# Mutating a helical minibinder against a transmembrane protein 256 homolog

A tryptophan, surrounded by mostly nonpolar helical surface, is the landmark of this site on transmembrane protein 256 homolog isoform X1 from Aculeata. The starting design was a 71-residue minibinder that met it with two helices. Every structure and change in binding described here was predicted by computer, and none was measured at the bench.

Target sequence, possibly one domain of the protein: MLLVYIATNPKVSVEMAKSLAIPLWKLAAANKPYVVLTALNGATAVYLGAIGFHRNYPKGEVGQEQRRIFEIANQYHFIHTLALLGLPLCRTPFLAATFMLSGILLFCGSGYYIAFTSDRRFRRTTPIGGFCFILGWCSMCL

Starting binder: SKEKKEAIKIMMIIAIEVQKILGKLIKKLQKKKDNGEPKDDDEYLMKLLQNLNQAVSSLEIVLIIQAIKLN

The predicted pose of the binder on its target:
């Protein structure tokens, strides 16, 4: 949306591109793997969001719980995906990326699994993922 | 470090402007819902915009942390 708006507004696009290109381009080029991982996670979060929204949930409390778990997992997926955009600014981006991506896999992955199957096999993985997120945020302070 | 400070400023400006746009869109959809004419796609769009708004806030937190470290 914003990129399309910038690209389609001729005067704003040209001036915005000139002011943004040099510092952001240098930062992205130096940190290409983190940018790619962020983009893949963003696409995945949008894709799973669409699936979970249009899914026919069971009626009653089972379906309400599945929807609630899915929505929390998808929300956390978006939150921590955009936090990854700050990795190129971190002193220890590898450490922060490891914790944040592990948190996404363990917390959001287990949440999606429980939401789609009602199988709580990986329920203990969720709090481990939450702890990984905490460590990820702490590592961004280093 | 000077390049990082400039990048943080630019990213913060973009994030704030994106949140202004998301806020206006969320208000429009909330008004449509309050007037009793929401569509299924409007409900999905509302959820997506809310998630994006919270996610942009998380990026702002990272930018603030990095800005403090550079000062």
């Amino acid at each position: 949306m914003l990129l399309v708006y910038i690209a389609t507004n001729p005067k704003v696009s040209v001036e915005m591109a000139k002011s943004l290109a040099i510092p952001l381009w240098k930062l992205a080029a130096a940190n290409k793997p983190y940018v790619v991982l962020t983009a893949l996670n963003g696409a995945t979060a949008v894709y799973l969001g669409a699936i979970g929204f249009h899914r026919n949930y069971p009626k009653g409390e089972v379906g309400q719980e599945q929807r609630r778990i899915f929505e929390i997992a998808n929300q956390y997926h978006f939150i921590h995906t955009l936090a990854l955009l700050g990795l190129p600014l971190c002193r220890t981006p590898f450490l922060a990326a490891t914790f944040m991506l592990s948190g996404i896999l363990l917390f959001c992955g287990s949440g999606y699994y429980i939401a789609f199957t009602s199988d709580r096999r990986f329920r203990r993985t969720t709090p481990i993922g939450g702890f990984c997120f905490i460590l990820g945020w702490c590592s961004m302070c280093l | 470090s000077k390049e990082k400070k400039e990048a943080i400023k630019i990213m913060m400006i973009i994030a704030i402007e994106v949140q202004k746009i998301l806020g206006k869109l969320i208000k429009k959809l909330q008004k449509k819902k309050d007037n009793g004419e929401p569509k299924d796609d409007d409900e999905y769009l509302m959820k997506l915009l809310q998630n994006l708004n919270q996610a942009v806030s998380s990026l702002e937190i990272v930018l603030i942390i990095q800005a403090i470290k550079l000062n």

Binder helix 2 made most of the contacts, running from the target's F53 past F78 and W137 to the chain end at L142. Helix 1 lay against target residues including L20, P23, L24 and L89. Each step mutated the working design, meaning the best binder so far, and was compared with it.

Step 1. K69V improved the modelled interface and entered the working design. Near the end of helix 2, the lysine had hydrogen-bonded to the backbone of target M140 and L142 and rested against C141 and L142. Valine kept the C141 contact and met target R91 through both packing and a backbone hydrogen bond. A short, neutral side chain may sit more comfortably beside that arginine than another positive charge.

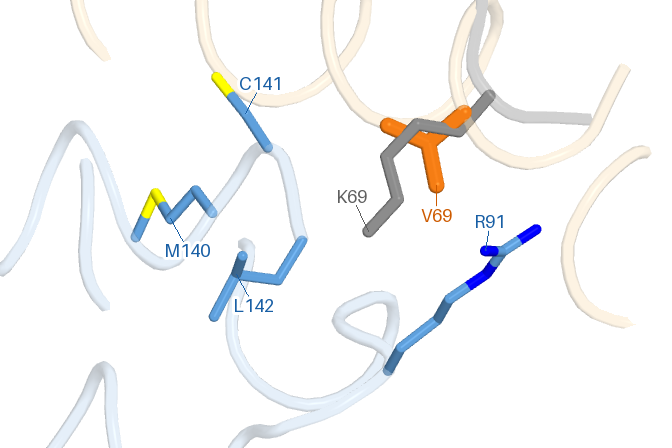
K69V near target R91, M140, C141 and L142, with the old side chain in gray, the new one in orange and target residues in blue. Only one of the repeated predictions is pictured each time, with dashes for its possible hydrogen bonds; a bond that most other predictions lack is treated as absent in the text.

Step 2. Y44F/V56I was predicted to be helpful, and both mutations were kept. At the other end of helix 2, tyrosine had lain against target A50 and F53, and phenylalanine added G49 and H54. Losing the hydroxyl may have let the ring settle more closely. Binder position 56 only grazed target L82 before and after, so F44 is the likelier cause, though it was not tested alone.

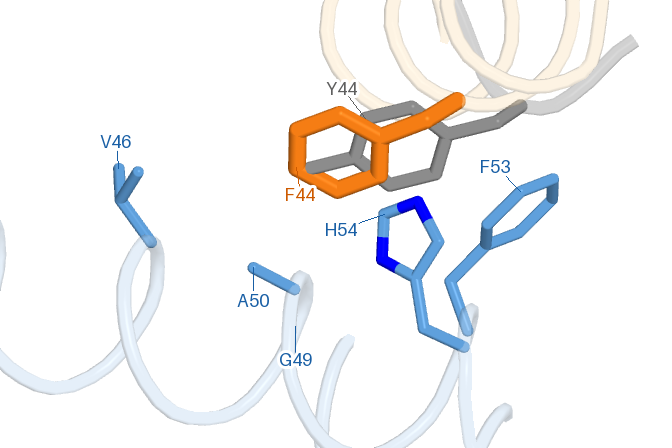
Y44F with target V46, G49, A50, F53 and H54.

Step 3. With G23H/A55G the modelled interface improved, and the pair joined the working design. Binder position 23, in helix 1, had no lasting target contact in either form. A55, midway along helix 2, had pressed against target F78 and L82, whereas glycine only brushed these, I79 and A83. Binder L59 also lost its contact with L82. Removing a methyl group may have eased a tight fit, but the contacts do not explain the gain or assign it to either mutation.

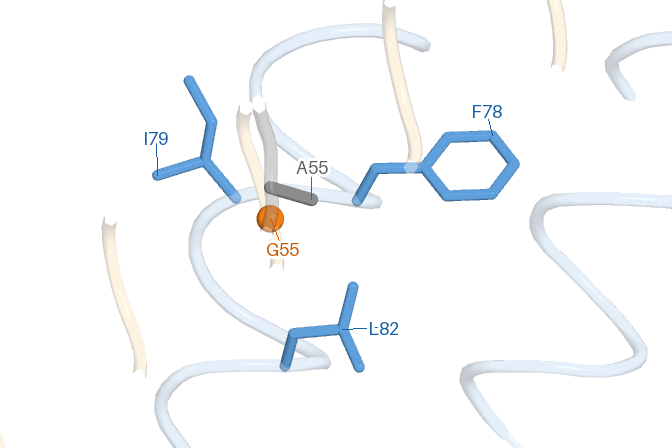
A55G facing target F78, I79 and L82.

Step 4. K4F/I56F was predicted to be harmful and was discarded. In helix 1, F4 lay against target L89 as the lysine had, while F56 made firmer contact with target L82. Elsewhere, binder I8 lost L89, M11 traded target L24 for L85, and V69 lost target R91. One or both rings may have shifted the helices, costing more than the added packing was worth.

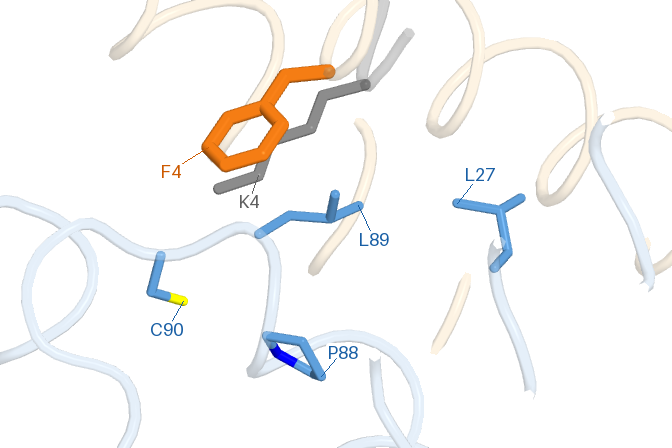
K4F among target L27, P88, L89 and C90.

Step 5. I65A made the modelled interface deteriorate, so isoleucine stayed. In the working design, this helix 2 residue covered target W137, M140 and C141, while alanine kept no consistent contact. The methyl group was presumably too short to reach this nonpolar patch.

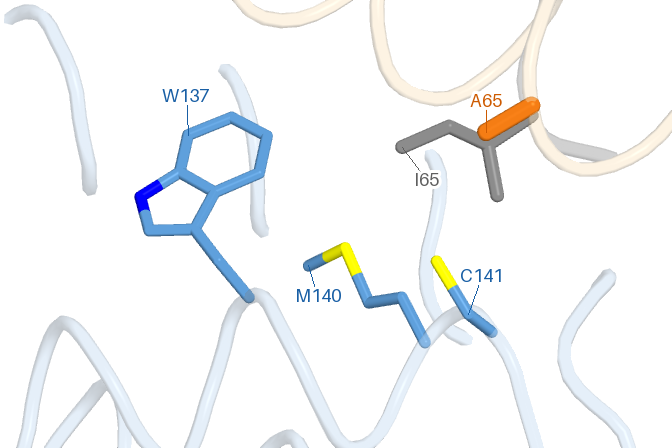
I65A beside target W137, M140 and C141.

Step 6. V62D/Q66T was predicted to be very harmful and was rejected. V62 had nestled among target A83, G86, W137 and M140. One helical turn later, Q66 had touched target L89 and C90 and hydrogen-bonded to the M140 backbone. The variant could not be placed reliably, so its contacts are unknown. Burying a carboxylate in a nonpolar pocket is costly, and threonine may be too short for the hydrogen bond; either could have contributed.

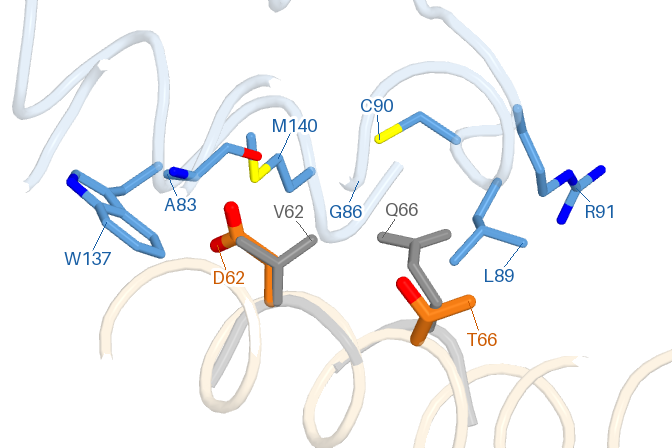
V62D/Q66T, laid onto the earlier design's pose, with target A83, G86, L89, C90, R91, W137 and M140.

Step 7. Q54K left the modelled interface essentially unchanged and was not adopted. The helix 2 glutamine had both packed against and hydrogen-bonded to target Q75, and lysine retained only the packing. That hydrogen bond apparently added little, perhaps because water could replace it.

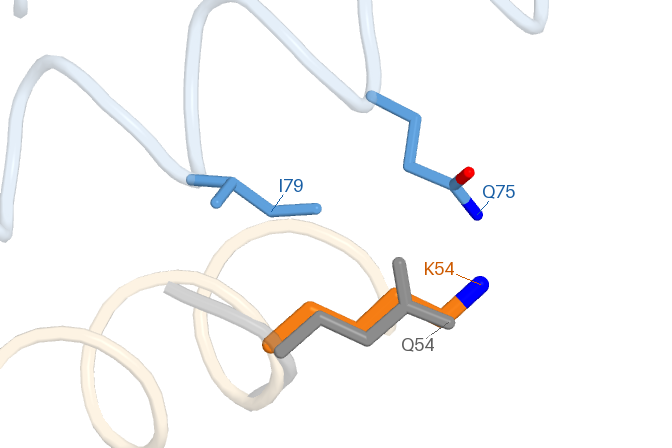
Q54K next to target Q75 and I79.

Step 8. S58A was predicted to be harmless, but offered no gain and was not kept. Alanine gave up the serine's hydrogen bond to the backbone of target I79 while still fitting against I79 and W137. At this central helix 2 position, a compact shape may matter more than the hydroxyl.

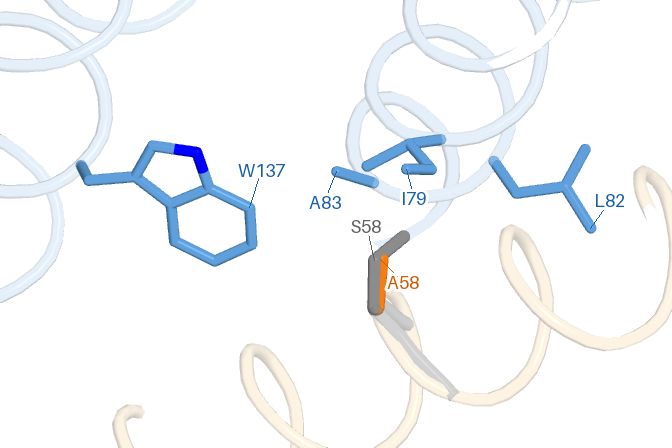
S58A amid target I79, L82, A83 and W137.

Step 9. E43Y made no appreciable difference to the modelled interface, and glutamate remained. Both side chains leaned on target F53 from the start of helix 2. The aromatic ring found no additional partner, which suggests a tolerant edge position.

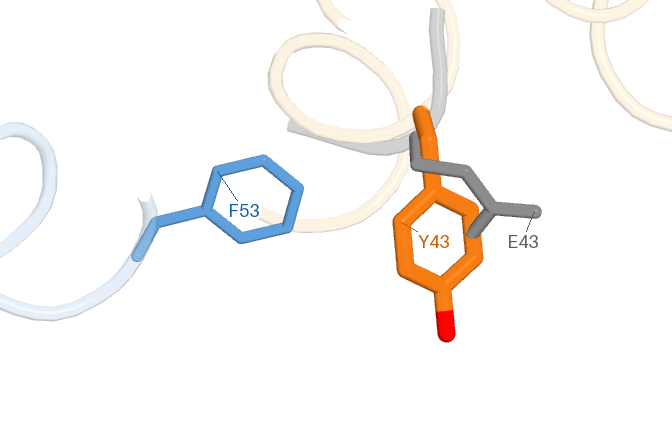
E43Y alongside target F53.

Step 10. Under S58W/Q66E the modelled interface deteriorated sharply, and the pair was dropped. W58 still touched target I79 and W137 but lacked the serine's hydrogen bond, and binder I61 and I65 both lost W137. E66 stayed against target L89 and C90 without bonding to the M140 backbone, as expected of a carboxylate that cannot donate a hydrogen bond. Crowding at 58 and the lost donor at 66 are both plausible causes.

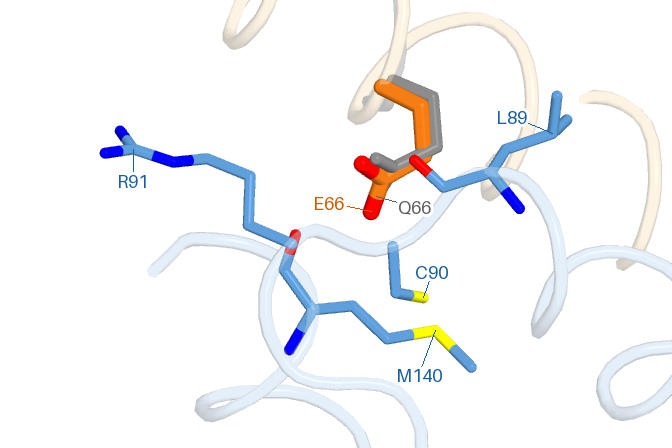
Q66E with target L89, C90, R91 and M140.

Step 11. I10Q/I61M was predicted to be neutral, so the working design stood. In helix 1, Q10 kept the isoleucine's contacts with target P23 and L24, lost L20 and gained a hydrogen bond to the S19 backbone. Binder I14 picked up L20, possibly compensating. In helix 2, methionine lay on target W137 as I61 had.

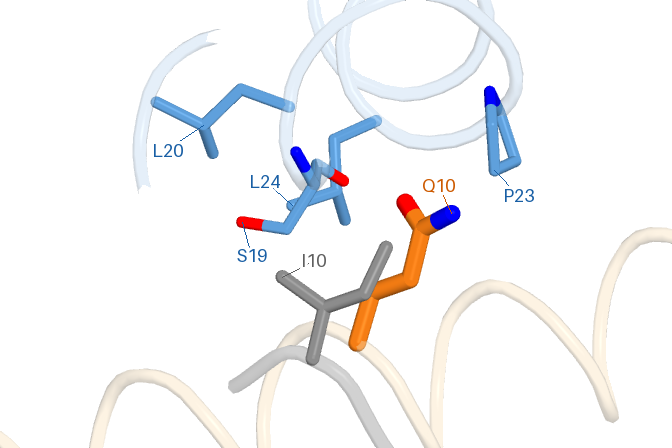
I10Q facing target S19, L20, P23 and L24.

Step 12. After E6Q/Q54K the modelled interface was about the same, and neither mutation was retained. Binder position 6, in helix 1, only skimmed target P23, with or without its charge. K54 again rested on target Q75 without a hydrogen bond, in agreement with step 7.

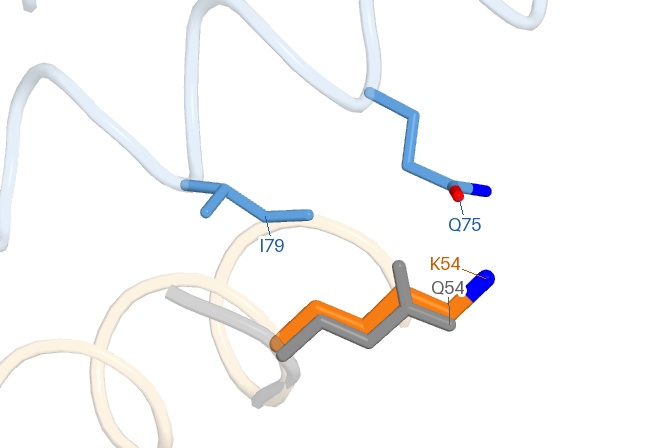
Q54K with target Q75 and I79.

Step 13. Q54K/I68V was predicted to be harmless and was set aside. This time the lysine left target Q75 for I79, suggesting a mobile side chain with no strongly preferred partner. Binder position 68, late in helix 2, made no persistent contact as either isoleucine or valine.

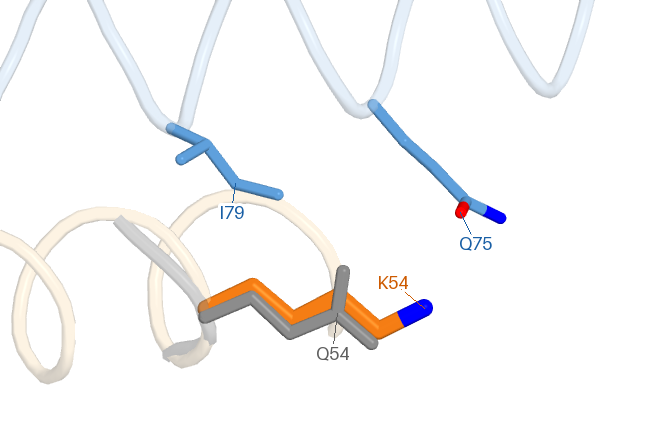
Q54K shown with target Q75 and I79.

Step 14. V62I caused the modelled interface to deteriorate, and valine was kept. Isoleucine touched the same target residues, A83, G86, W137 and M140, but binder I65 lost its contact with W137. The pocket may already have been full, so that one extra carbon nudged the helix away.

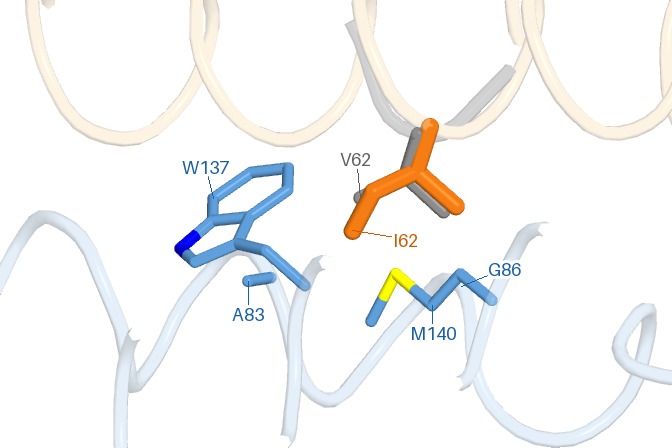
V62I among target A83, G86, W137 and M140.

Step 15. I14K had no clear effect on the modelled interface and was not carried forward. The helix 1 isoleucine had only glanced off target L24, and lysine made no stable contact. Nearby, binder I10 lost target P23, M11 swapped L24 for L85, and A7 gained L27. Helix 1 seemed able to rearrange at little predicted cost.

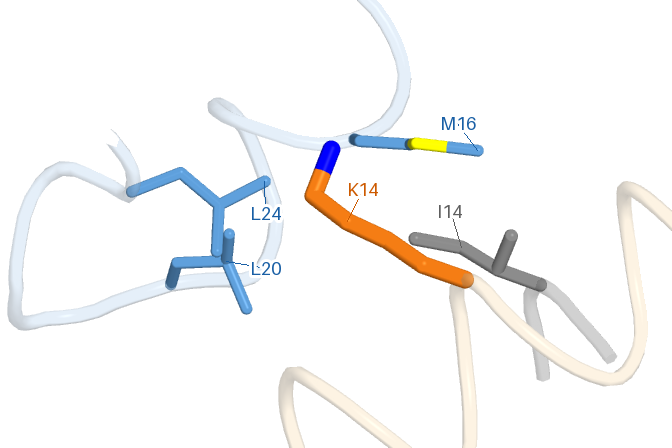
I14K near target M16, L20 and L24.

Step 16. E17Y/G55Q was predicted to be severely harmful and was rejected. E17, in helix 1, had made no regular target contact, while G55 had sat just off target F78, I79, L82 and A83. No trustworthy placement emerged for the variant. Glutamine probably lacked room where glycine had been, although a role for Y17 cannot be excluded.

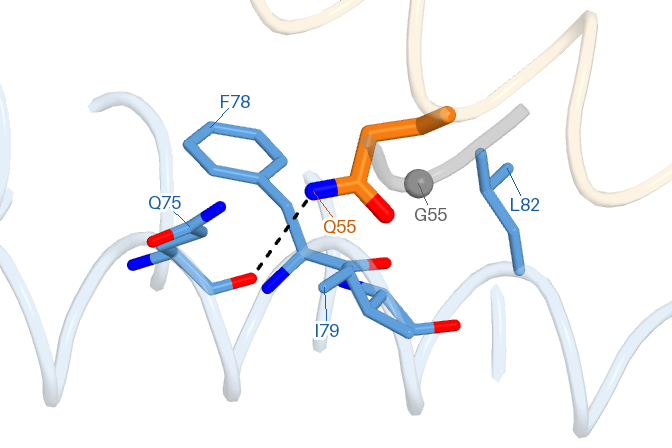
G55Q with target Q75, F78, I79 and L82.

Step 17. I61V left the modelled interface much as it was, so isoleucine stayed. The shorter side chain still reached target W137 from helix 2. Together with the methionine in step 11, this suggests that the position accepts nonpolar residues of several sizes.

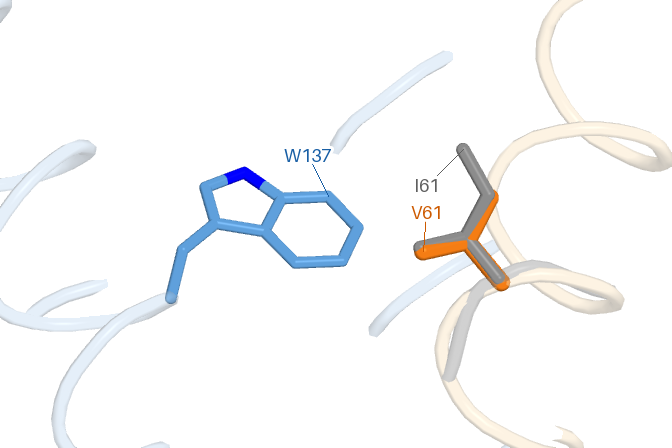
I61V against target W137.

Step 18. Q66F was predicted to be harmful and was not kept. The ring packed against target L89, C90 and M140 but could not make the glutamine's hydrogen bond to the M140 backbone. Binder F44, I61 and V62 lost target H54, W137 and G86 respectively. The missing bond, a shift caused by the bulkier side chain, or both may have been responsible.

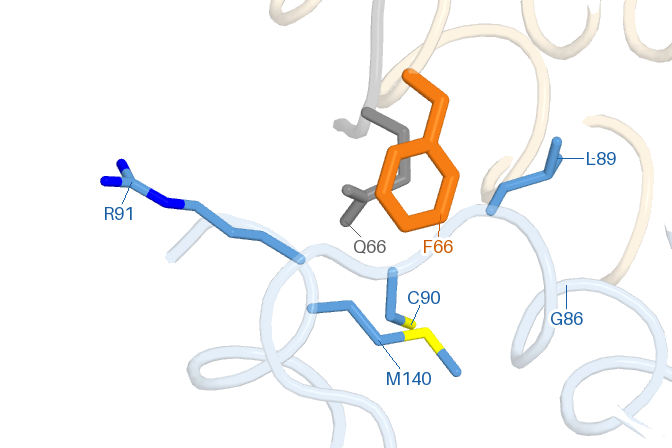
Q66F among target G86, L89, C90, R91 and M140.

Step 19. With F44I the modelled interface held roughly level, and the working design was unchanged. Isoleucine kept target F53 and H54 but lost G49 and A50, while binder L48 picked up G49 and F53. The neighboring leucine may have made up for the missing ring.

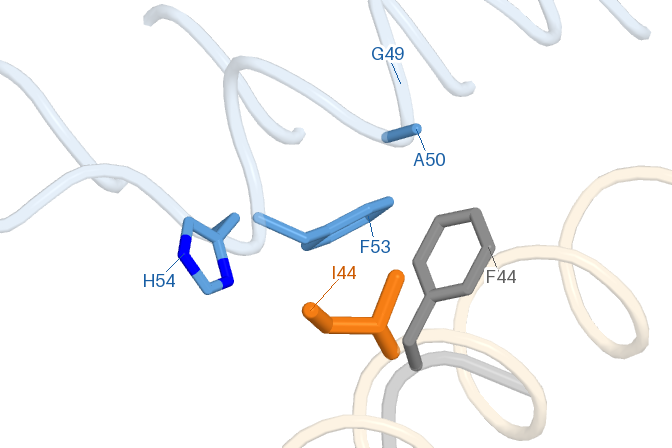
F44I with target G49, A50, F53 and H54.

The best design overall was the one reached in step 3, carrying G23H/Y44F/A55G/V56I/K69V. Its interface was predicted with confidence and was greatly improved over the starting model.

Final binder: SKEKKEAIKIMMIIAIEVQKILHKLIKKLQKKKDNGEPKDDDEFLMKLLQNLNQGISSLEIVLIIQAIVLN

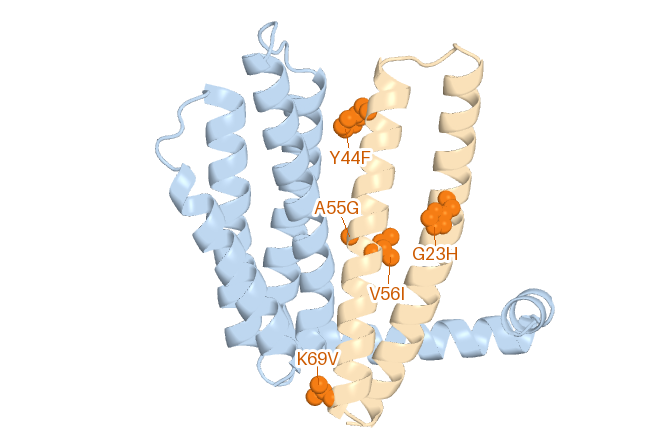
The final complex, with the target in pale blue, the binder in pale orange and side chains that differ from the start as orange spheres.

For this target, the predictions favor a closely fitting helix 2, anchored around target W137 and M140. They favor valine at binder position 62, a nonpolar side chain as large as isoleucine at 65, and glutamine at 66 to hydrogen-bond with the target backbone. Small residues appear to suit the middle of the helix, with glycine at 55 and serine or alanine at 58. At the ends, valine was preferred to lysine at 69, and phenylalanine or isoleucine served at 44. Position 61 accepted each nonpolar residue tried, and 6, 10, 14, 43, 54 and 68 tolerated their substitutions.

The predictions argue against shortening 65 to alanine, enlarging 62 even slightly, or placing phenylalanine at 66. Bulk at 55 or 58, a charge at 62, threonine or glutamate at 66, and phenylalanine at 4 or 56 also look risky, although each was tried only alongside another mutation.